# Sequence changes in a minibinder against a Xaa-Pro dipeptidyl-peptidase-like protein

The target is a Xaa-Pro dipeptidyl-peptidase-like domain-containing protein from Gammaproteobacteria.

Target sequence: MTGRPPPPERVFIDGPAGPVEALVERPATPAHGLFAVCCHPHPLYGGTMDNKVVHALARAARDVGVPAIRFNFRGVGGSQGSYDDGIGETDDALAVADWATAEFGGRPLAMGFSFGSFVAYGLALSRAAERLVLVAPPVQRFDFTQLAVPHCPWLVVQGDADELVNHEAVTGWTRSLKPAPEVSLFAGADHFFHGRISELRDAVKGWLEAS

Starting binder sequence: LSEAEERAILREIRSLLEQFRYARRQGDTAAARALADEMKEIIREVAKENPLMQIFFDQYFDDDDDDDDDDEFFMWFDNVIRNYLRFYRRVFFR

Here is the predicted structure of the unmutated complex.
Amino acid sequence: MTGRPPPPERVFIDGPAGPVEALVERPATPAHGLFAVCCHPHPLYGGTMDNKVVHALARAARDVGVPAIRFNFRGVGGSQGSYDDGIGETDDALAVADWATAEFGGRPLAMGFSFGSFVAYGLALSRAAERLVLVAPPVQRFDFTQLAVPHCPWLVVQGDADELVNHEAVTGWTRSLKPAPEVSLFAGADHFFHGRISELRDAVKGWLEAS
Amino acid sequence: LSEAEERAILREIRSLLEQFRYARRQGDTAAARALADEMKEIIREVAKENPLMQIFFDQYFDDDDDDDDDDEFFMWFDNVIRNYLRFYRRVFFR
Repeated sequence: MTGRPPPPERVFIDGPAGPVEALVERPATPAHGLFAVCCHPHPLYGGTMDNKVVHALARAARDVGVPAIRFNFRGVGGSQGSYDDGIGETDDALAVADWATAEFGGRPLAMGFSFGSFVAYGLALSRAAERLVLVAPPVQRFDFTQLAVPHCPWLVVQGDADELVNHEAVTGWTRSLKPAPEVSLFAGADHFFHGRISELRDAVKGWLEAS
Repeated sequence: LSEAEERAILREIRSLLEQFRYARRQGDTAAARALADEMKEIIREVAKENPLMQIFFDQYFDDDDDDDDDDEFFMWFDNVIRNYLRFYRRVFFR
């Protein structure tokens, strides 16, 4: 009856290109002193906050007691503005993080899938995130190497059958970093983690609990 | 697909979405689920015809991705179909 988290709450957050549509998932029992900002995949390929991977990331955070905010980047869903090649989208994520600081206190857990991982990486650097989770980071399409290396604990999740992001490019990139992140390589998983969403959620949840 | 066929698909999904919303308001979860499955099948068939539409299908649908309780699923599905209609128009009618 009452051990369940409340249903998601829709809010509109003041963003730099206008209102940002968001869904806030509050945990049944808050823990960790964090809030999660969950960044969705590429808008031009139909990505939204309702993407299955991003939904799973938000659920993993909520299930360990971390309020989770999914939001639509500029020009997606009910959010104003238009696609801005990751620059404006990062500014949208910063605005969401600032709203969440005022709402919940604490520090960010930055999370992102595909294109959203590039945004989450920028958020983590700009707001000194406490933790960072990247899923399938498109290291050949967006230049992570021009950015600083995060000092917080962070996790990279990657499928080795990913048809859109070369997993060897991802593991090569992460091995080159000092310090390197933890990497979870999912044997046989494709870009969207078909049939593996629950496993992905549980892996992220376990990492958050162990950290 | 011809332009006429593409427009007919768009109209059909819109009609099914309205029927889905009606079934939800009536509490008829079996009808709502059946209508969602029908829309998913149309979307799957469109995906076979266009690589961008296949990418859309792959990020929202698979054979074992039905989750949570009916209310969460229905809210999610409604949002996905609204996004699909926008994406479909962008791909075929720009």

All structures and effects on binding described here are computed predictions, not laboratory measurements.

## p.Phe56Leu and p.Tyr60Pro

Both changes fall in binder helix 3, where Phe56 rests on target Gly46, and Tyr60 hydrogen-bonds to target Gly46 and Thr48 while lying against Asp50 and Asn51. Their effect on this binder is to lower predicted affinity sharply. No reliable bound arrangement emerges, plausibly because proline removes the tyrosine's contacts and strains the helix, although leucine may contribute. The starting design remains the baseline.

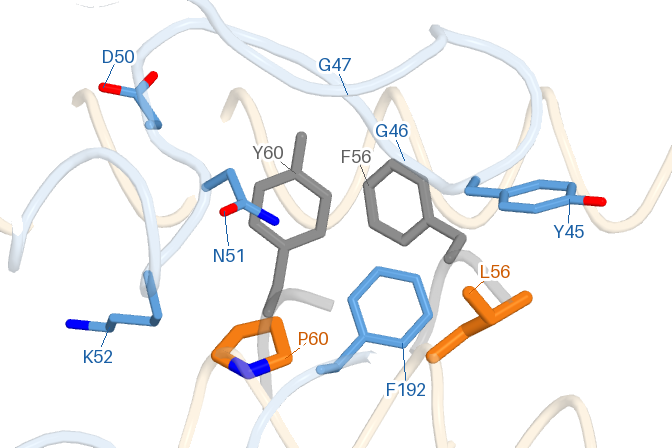
Changes p.Tyr60Pro and p.Phe56Leu, with old side chains gray, new ones orange, and target residues including Gly46, Asp50 and Asn51 blue. Only one of the repeated predictions is pictured each time, with dashes for its possible hydrogen bonds; some don't hold up in repeat predictions, and the text doesn't count them.

## p.Gln59Leu and p.Asp68Asn

Binder Gln59, in helix 3, hydrogen-bonds to target Tyr45, Asn51 and Lys52 and touches Phe192, while binder loop residue Asp68 forms a salt bridge with target Arg59. The pair appears to improve predicted binding and becomes the baseline. Leu59 nestles against target Pro41 and Phe192, with backbone bonds to Asn51 and Lys52, suggesting a site suited to a nonpolar side chain. Asn68 holds target Arg59 through a hydrogen bond.

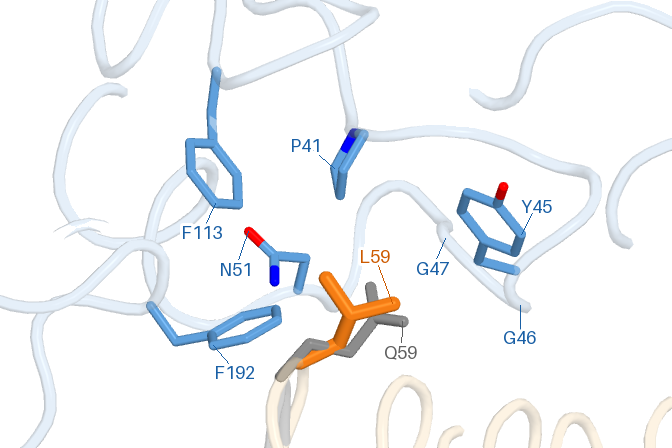
Change p.Gln59Leu among target Pro41, Tyr45, Asn51 and Phe192.

## p.Ile55Met and p.Asp65Ser

Binder Ile55, in helix 3, lies against target Tyr45 and Phe192, and Asp65, in helix 4, hydrogen-bonds to target Ser198. Compared with the baseline, the variant is predicted to be about equivalent and is not kept. Met55 additionally reaches target Leu164, whereas Ser65 only grazes target Ile197 and Ser198, so a gain and a loss may cancel.

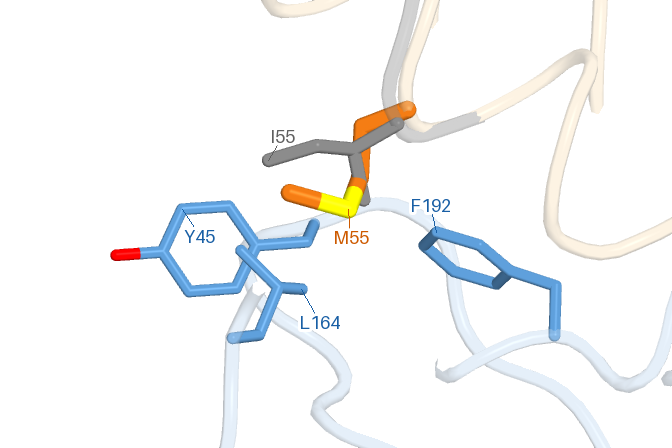
Change p.Ile55Met beside target Tyr45, Leu164 and Phe192.

## p.Asp58Glu and p.Trp76Ile

Binder Asp58, in helix 3, contacts target Phe192 and His194, bonds through its backbone to Lys52, and sits near the like-charged Glu163. Binder Trp76, in helix 5, touches target Asp50 and hydrogen-bonds to its backbone. With these changes, modelled binding appears greatly diminished, and the baseline stands. Glu58 keeps the same partners, but Ile76 rests on target His55 without the Asp50 bond, a loss that may explain part of the decline.

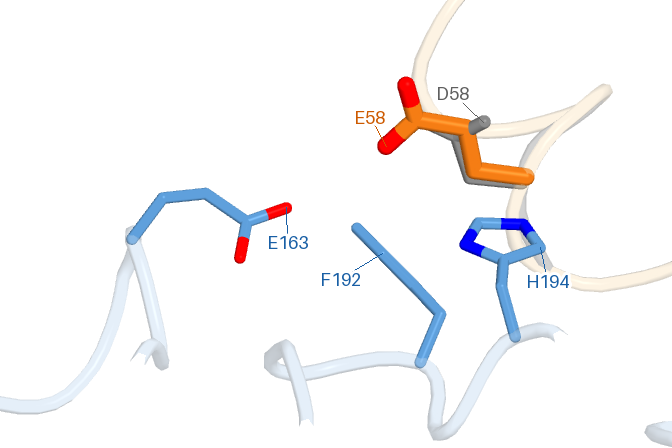
Change p.Asp58Glu near target Glu163, Phe192 and His194.

## p.Asp58Ile and p.Phe61Trp

This variant replaces binder Asp58, beside target Phe192 and His194, and binder loop residue Phe61, whose backbone bonds to target Lys52. The changes make predicted binding far weaker and are discarded. The binder cannot be placed with confidence, so no contacts explain the result; a branched residue and a larger ring might distort this stretch of backbone.

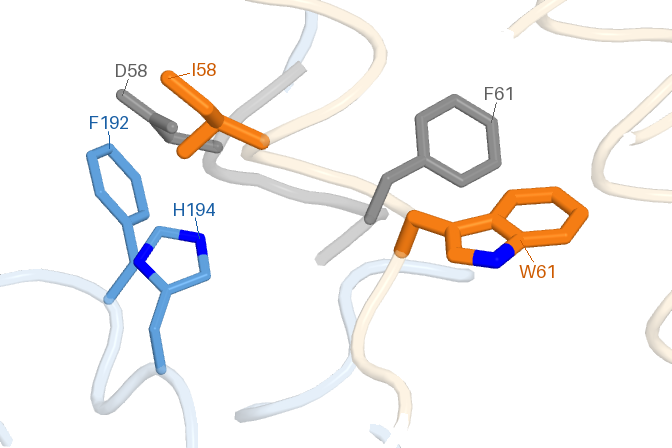
Changes p.Asp58Ile and p.Phe61Trp with target Phe192 and His194.

## p.Asp62Glu and p.Phe87Leu

Binder loop residue Asp62 skims target His194, while Phe87, in binder helix 5, covers target Tyr45 and Gly46. What these changes do is lower expected affinity, leaving the baseline in place. Glu62 remains peripheral, and Leu87 makes only glancing contact with target Leu44, Tyr45 and Gly46. A broad ring probably covers this loop better than leucine does.

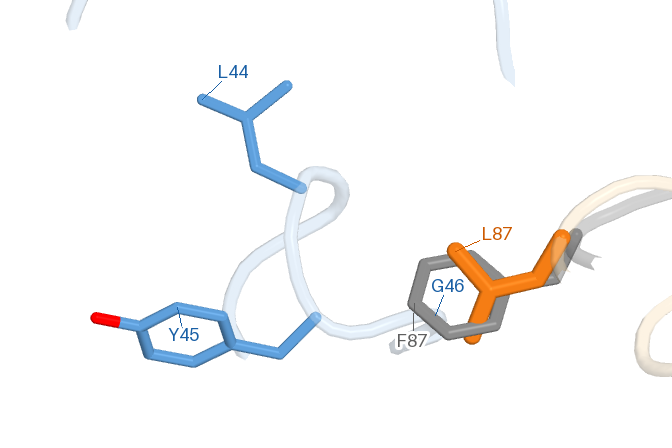
Change p.Phe87Leu opposite target Leu44, Tyr45 and Gly46.

## p.Asp58Glu and p.Asp62Ser

Both binder aspartates lie by target His194, Asp58 closely and Asp62 marginally. Replacing them appears to impair computed binding severely, and neither change is retained. Ser62 now meets target His194, but Glu58 loses that contact and its bond to target Lys52 while staying near Glu163. Glutamate has now accompanied two large declines, suggesting that its extra length fits poorly, though it is never tested alone.

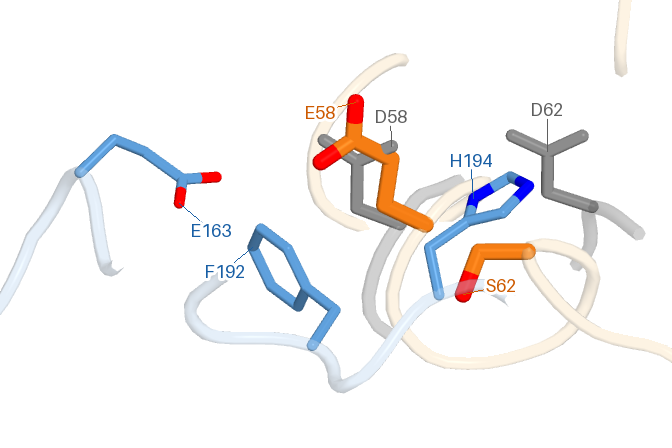
Changes p.Asp58Glu and p.Asp62Ser near target Glu163, Phe192 and His194.

## p.Leu59Met and p.Phe87Tyr

Binder Leu59 sits against target Pro41 and Phe192, and binder Phe87 against target Tyr45 and Gly46. Relative to the baseline, predicted binding is worse, so the variant is set aside. Met59 adds target Tyr45 and Gly47, Tyr87 keeps the same neighbours, and binder Ile55 loses target Phe192. These contacts offer no clear explanation, although methionine's flexibility or the added hydroxyl could carry a cost.

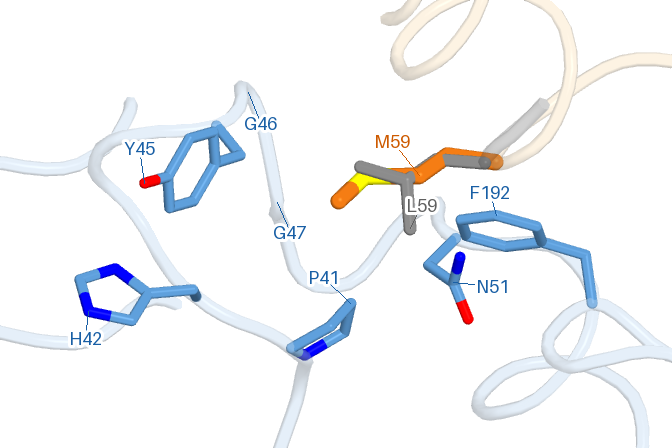
Change p.Leu59Met among target Pro41, Tyr45, Gly47 and Phe192.

## p.Asp58Lys and p.Tyr60Asn

Here the charge of binder Asp58 is reversed near target Glu163, and binder Tyr60, which spans target Gly46, Thr48, Asp50 and Asn51, is shortened. In this variant, modelled binding appears diminished, and the baseline is unchanged. Lys58 still touches target Phe192 and His194 but loses the Lys52 bond, while Asn60 retains only the bond to target Gly46. These losses probably outweigh any relief of charge repulsion.

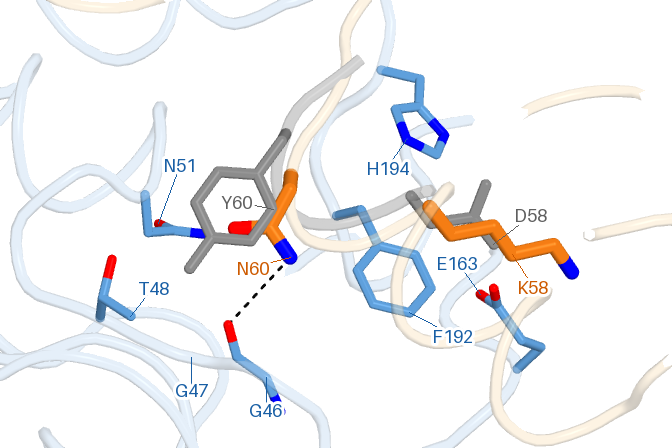
Changes p.Tyr60Asn and p.Asp58Lys with target Gly46, Thr48, Glu163 and His194.

## p.Phe56Val and p.Asp58Phe

Binder Phe56 lies on target Gly46, and binder Asp58 engages target Lys52, Phe192 and His194. Changing both makes predicted binding much weaker, and the variant is dropped. Val56 scarcely reaches the target, Phe58 keeps only target Phe192, and binder Asn83 and Arg90 lose hydrogen bonds to the target backbone. Such scattered losses suggest that the binder sits differently.

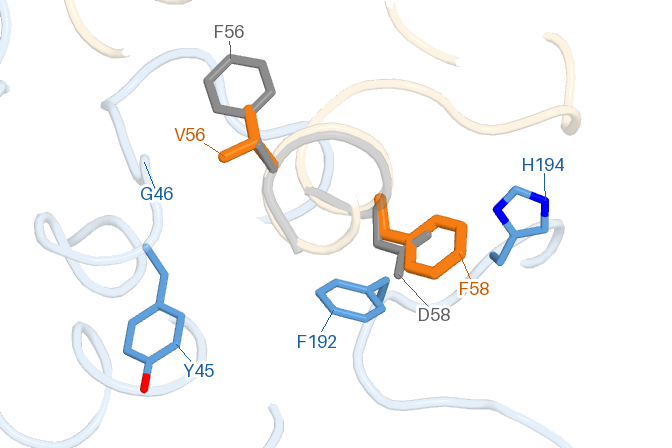
Changes p.Asp58Phe and p.Phe56Val with target Tyr45, Gly46, Phe192 and His194.

## p.Asp65Pro and p.Asn83Asp

Binder Asp65 hydrogen-bonds to target Ser198, while Asn83, in binder helix 5, bonds to the backbone of target Gly46 and touches Thr48. The effect of the pair is to raise predicted affinity, and both changes enter the baseline. Asp83 hydrogen-bonds to target Thr48 despite the nearby negative charge of Asp50, and Pro65 merely brushes target His55. New salt bridges join binder Asp63 to target Lys52 and binder Glu72 to target Arg62, so the benefit may be partly indirect.

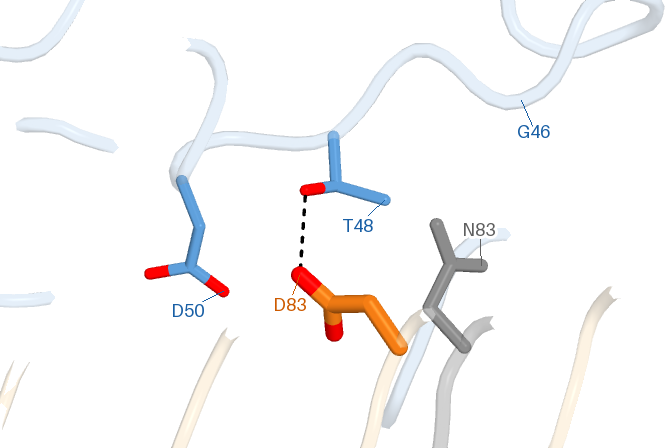
Change p.Asn83Asp beside target Gly46, Thr48 and Asp50.

## p.Leu59Glu and p.Pro65Tyr

Binder Leu59 occupies the site by target Pro41 and Phe192, whereas binder Pro65 has little contact with target His55. These changes appear to impair computed binding and are not adopted. Tyr65 gains contacts with target His55, Ala56 and Ile197, and Glu59 adds a hydrogen bond to target Asn51. The likely penalty is placing a charge among nonpolar neighbours at position 59.

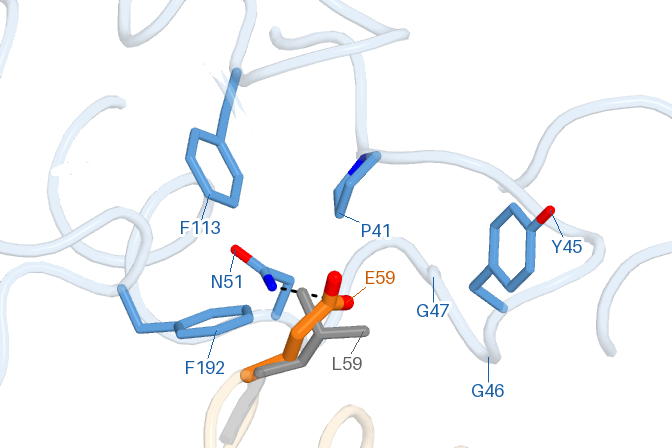
Change p.Leu59Glu among target Pro41, Asn51, Phe113 and Phe192.

## p.Asp58Asn and p.Met75Asp

In the current baseline, binder Asp58 also hydrogen-bonds to target His194, and Met75, in binder helix 5, touches target Pro8. Against that reference, the variant is predicted to bind about equally and is not carried forward. Asn58 loses this bond but preserves the other contacts, while Asp75 has no stable partner. Neither the charge at 58 nor the contact with target Pro8 seems essential.

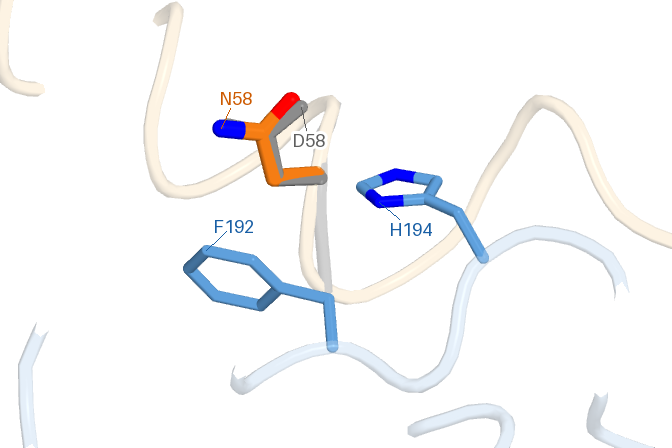
Change p.Asp58Asn beside target Phe192 and His194.

## p.Asp58Asn and p.Phe61Pro

The same change at binder Asp58, beside target Phe192 and His194, now accompanies one at binder Phe61, whose backbone bonds to target Lys52. With both present, predicted binding appears drastically diminished, and the baseline holds. No dependable complex is obtained. Because Asn58 is tolerated in the preceding variant, proline is the likelier cause: it restricts the loop and lacks a backbone amide hydrogen.

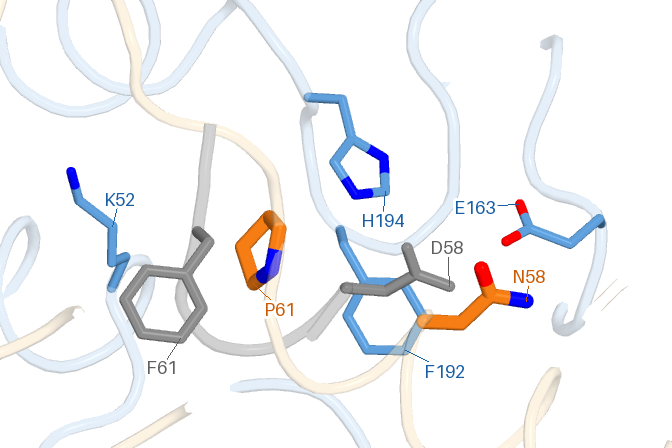
Changes p.Asp58Asn and p.Phe61Pro with target Lys52, Phe192 and His194.

## p.Glu72Gln and p.Arg86Asn

In binder helix 5, Glu72 forms salt bridges with target Arg59 and Arg62, and Arg86 leans on target Gly77. The changes make expected binding little different, so the baseline is retained. Gln72 still hydrogen-bonds to target Arg59, while Asn86 makes no lasting contact. The lost interactions probably contribute little, as is common where water competes for charged groups.

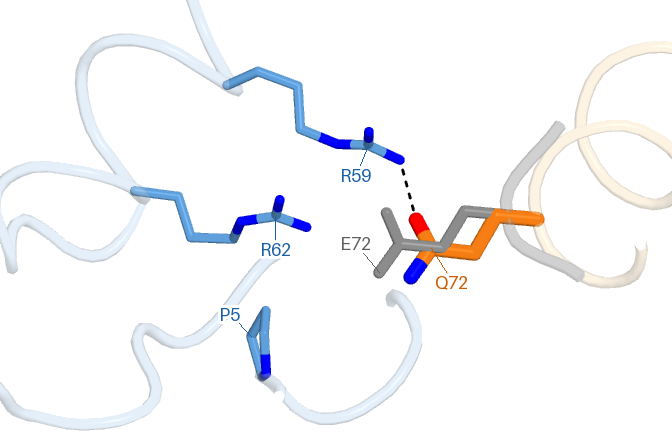
Change p.Glu72Gln near target Pro5, Arg59 and Arg62.

## p.Asp64Glu and p.Pro65Met

In binder helix 4, Asp64 has no persistent target contact and Pro65 only grazes target His55. The two changes appear to improve modelled binding, and the variant becomes the baseline. Glu64 lies on target Gly195 and hydrogen-bonds to the backbone of Arg196, Ile197 and Ser198, as well as the Ser198 side chain. Its extra length probably brings the carboxylate to free amide groups at the start of a target helix. Met65 rests against target Lys52 and His55, and binder Asp62 takes over the Lys52 salt bridge from binder Asp63, so either change may contribute.

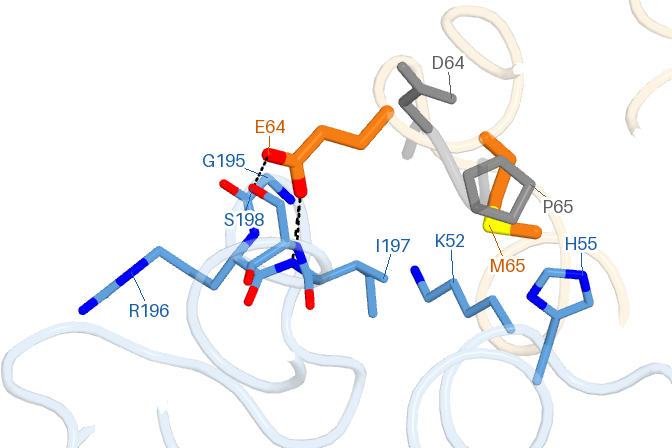
Changes p.Asp64Glu and p.Pro65Met with target Lys52, His55 and Gly195 through Ser198.

## p.Asp58Asn and p.Tyr88His

Binder Asp58 contacts target Lys52, Phe192 and His194, whereas Tyr88, in binder helix 5, has no regular target partner. Set beside the baseline, this variant is roughly equivalent in predicted binding and is not kept. Asn58 retains target Lys52 and Phe192 but loses His194, and His88 stays unengaged. Size may matter more than charge at position 58.

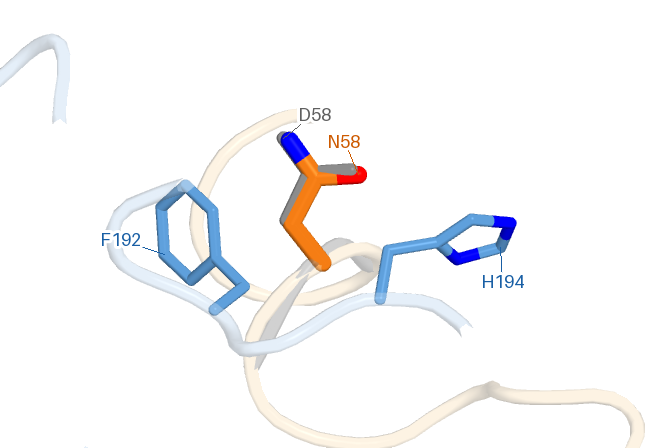
Change p.Asp58Asn next to target Phe192 and His194.

## p.Tyr60Lys and p.Phe61Tyr

Binder Tyr60 bonds to target Gly46 and Thr48 and lies against Asp50 and Asn51, while binder Phe61 now only skims target Lys52 and His194. The changes make predicted binding far weaker and are rejected. The binder's placement is uncertain, but loss of Tyr60 is a plausible cause, since flexible lysine cannot reproduce a rigid ring tipped with a hydroxyl.

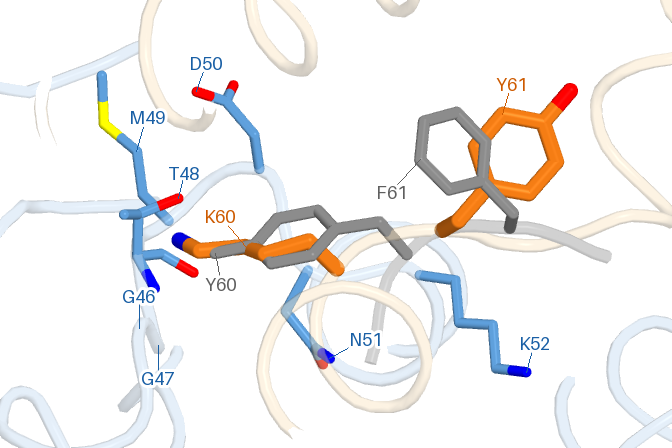
Changes p.Tyr60Lys and p.Phe61Tyr, superimposed on the baseline's pose, near target Gly46, Thr48, Asp50 and Lys52.

## What the predictions favor

The best design carries p.Gln59Leu, p.Asp64Glu, p.Asp65Met, p.Asp68Asn and p.Asn83Asp. It is predicted to bind far better than the starting design, with a confidently modelled interface.

Final binder sequence: LSEAEERAILREIRSLLEQFRYARRQGDTAAARALADEMKEIIREVAKENPLMQIFFDLYFDDEMDDNDDDEFFMWFDNVIRDYLRFYRRVFFR

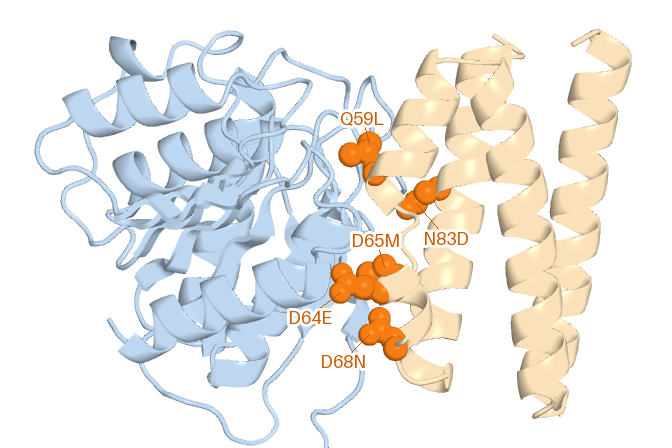
The whole final complex, with the target pale blue, the binder pale orange, and side chains that differ from the start as orange spheres.

Because changes come in pairs, preferences at single positions remain inferences. The predictions favor an interface centred on binder helix 3: Phe56 over target Gly46, a short polar Asp or Asn at 58 beside target Phe192, Leu59 against target Pro41 and Phe192, and Tyr60 bonded to target Gly46 and Thr48. Binder Leu52, Ile55 and Phe87 supply nonpolar cover for target Tyr45.

Around this core, they favor binder Glu64 reaching the backbone of target Arg196 through Ser198, Met65 against target Lys52 and His55, Trp76 bonded to target Asp50, and Asp83 bonded to target Thr48. Binder positions 72, 75, 86 and 88 appear more permissive.

The predictions disfavor variants with proline at binder position 60 or 61, smaller aliphatic residues in place of the rings at 56, 76 or 87, longer or bulkier residues at 58, a negative charge at 59, or any tested replacement of Tyr60. Added contacts elsewhere do not reliably compensate for disturbing these positions.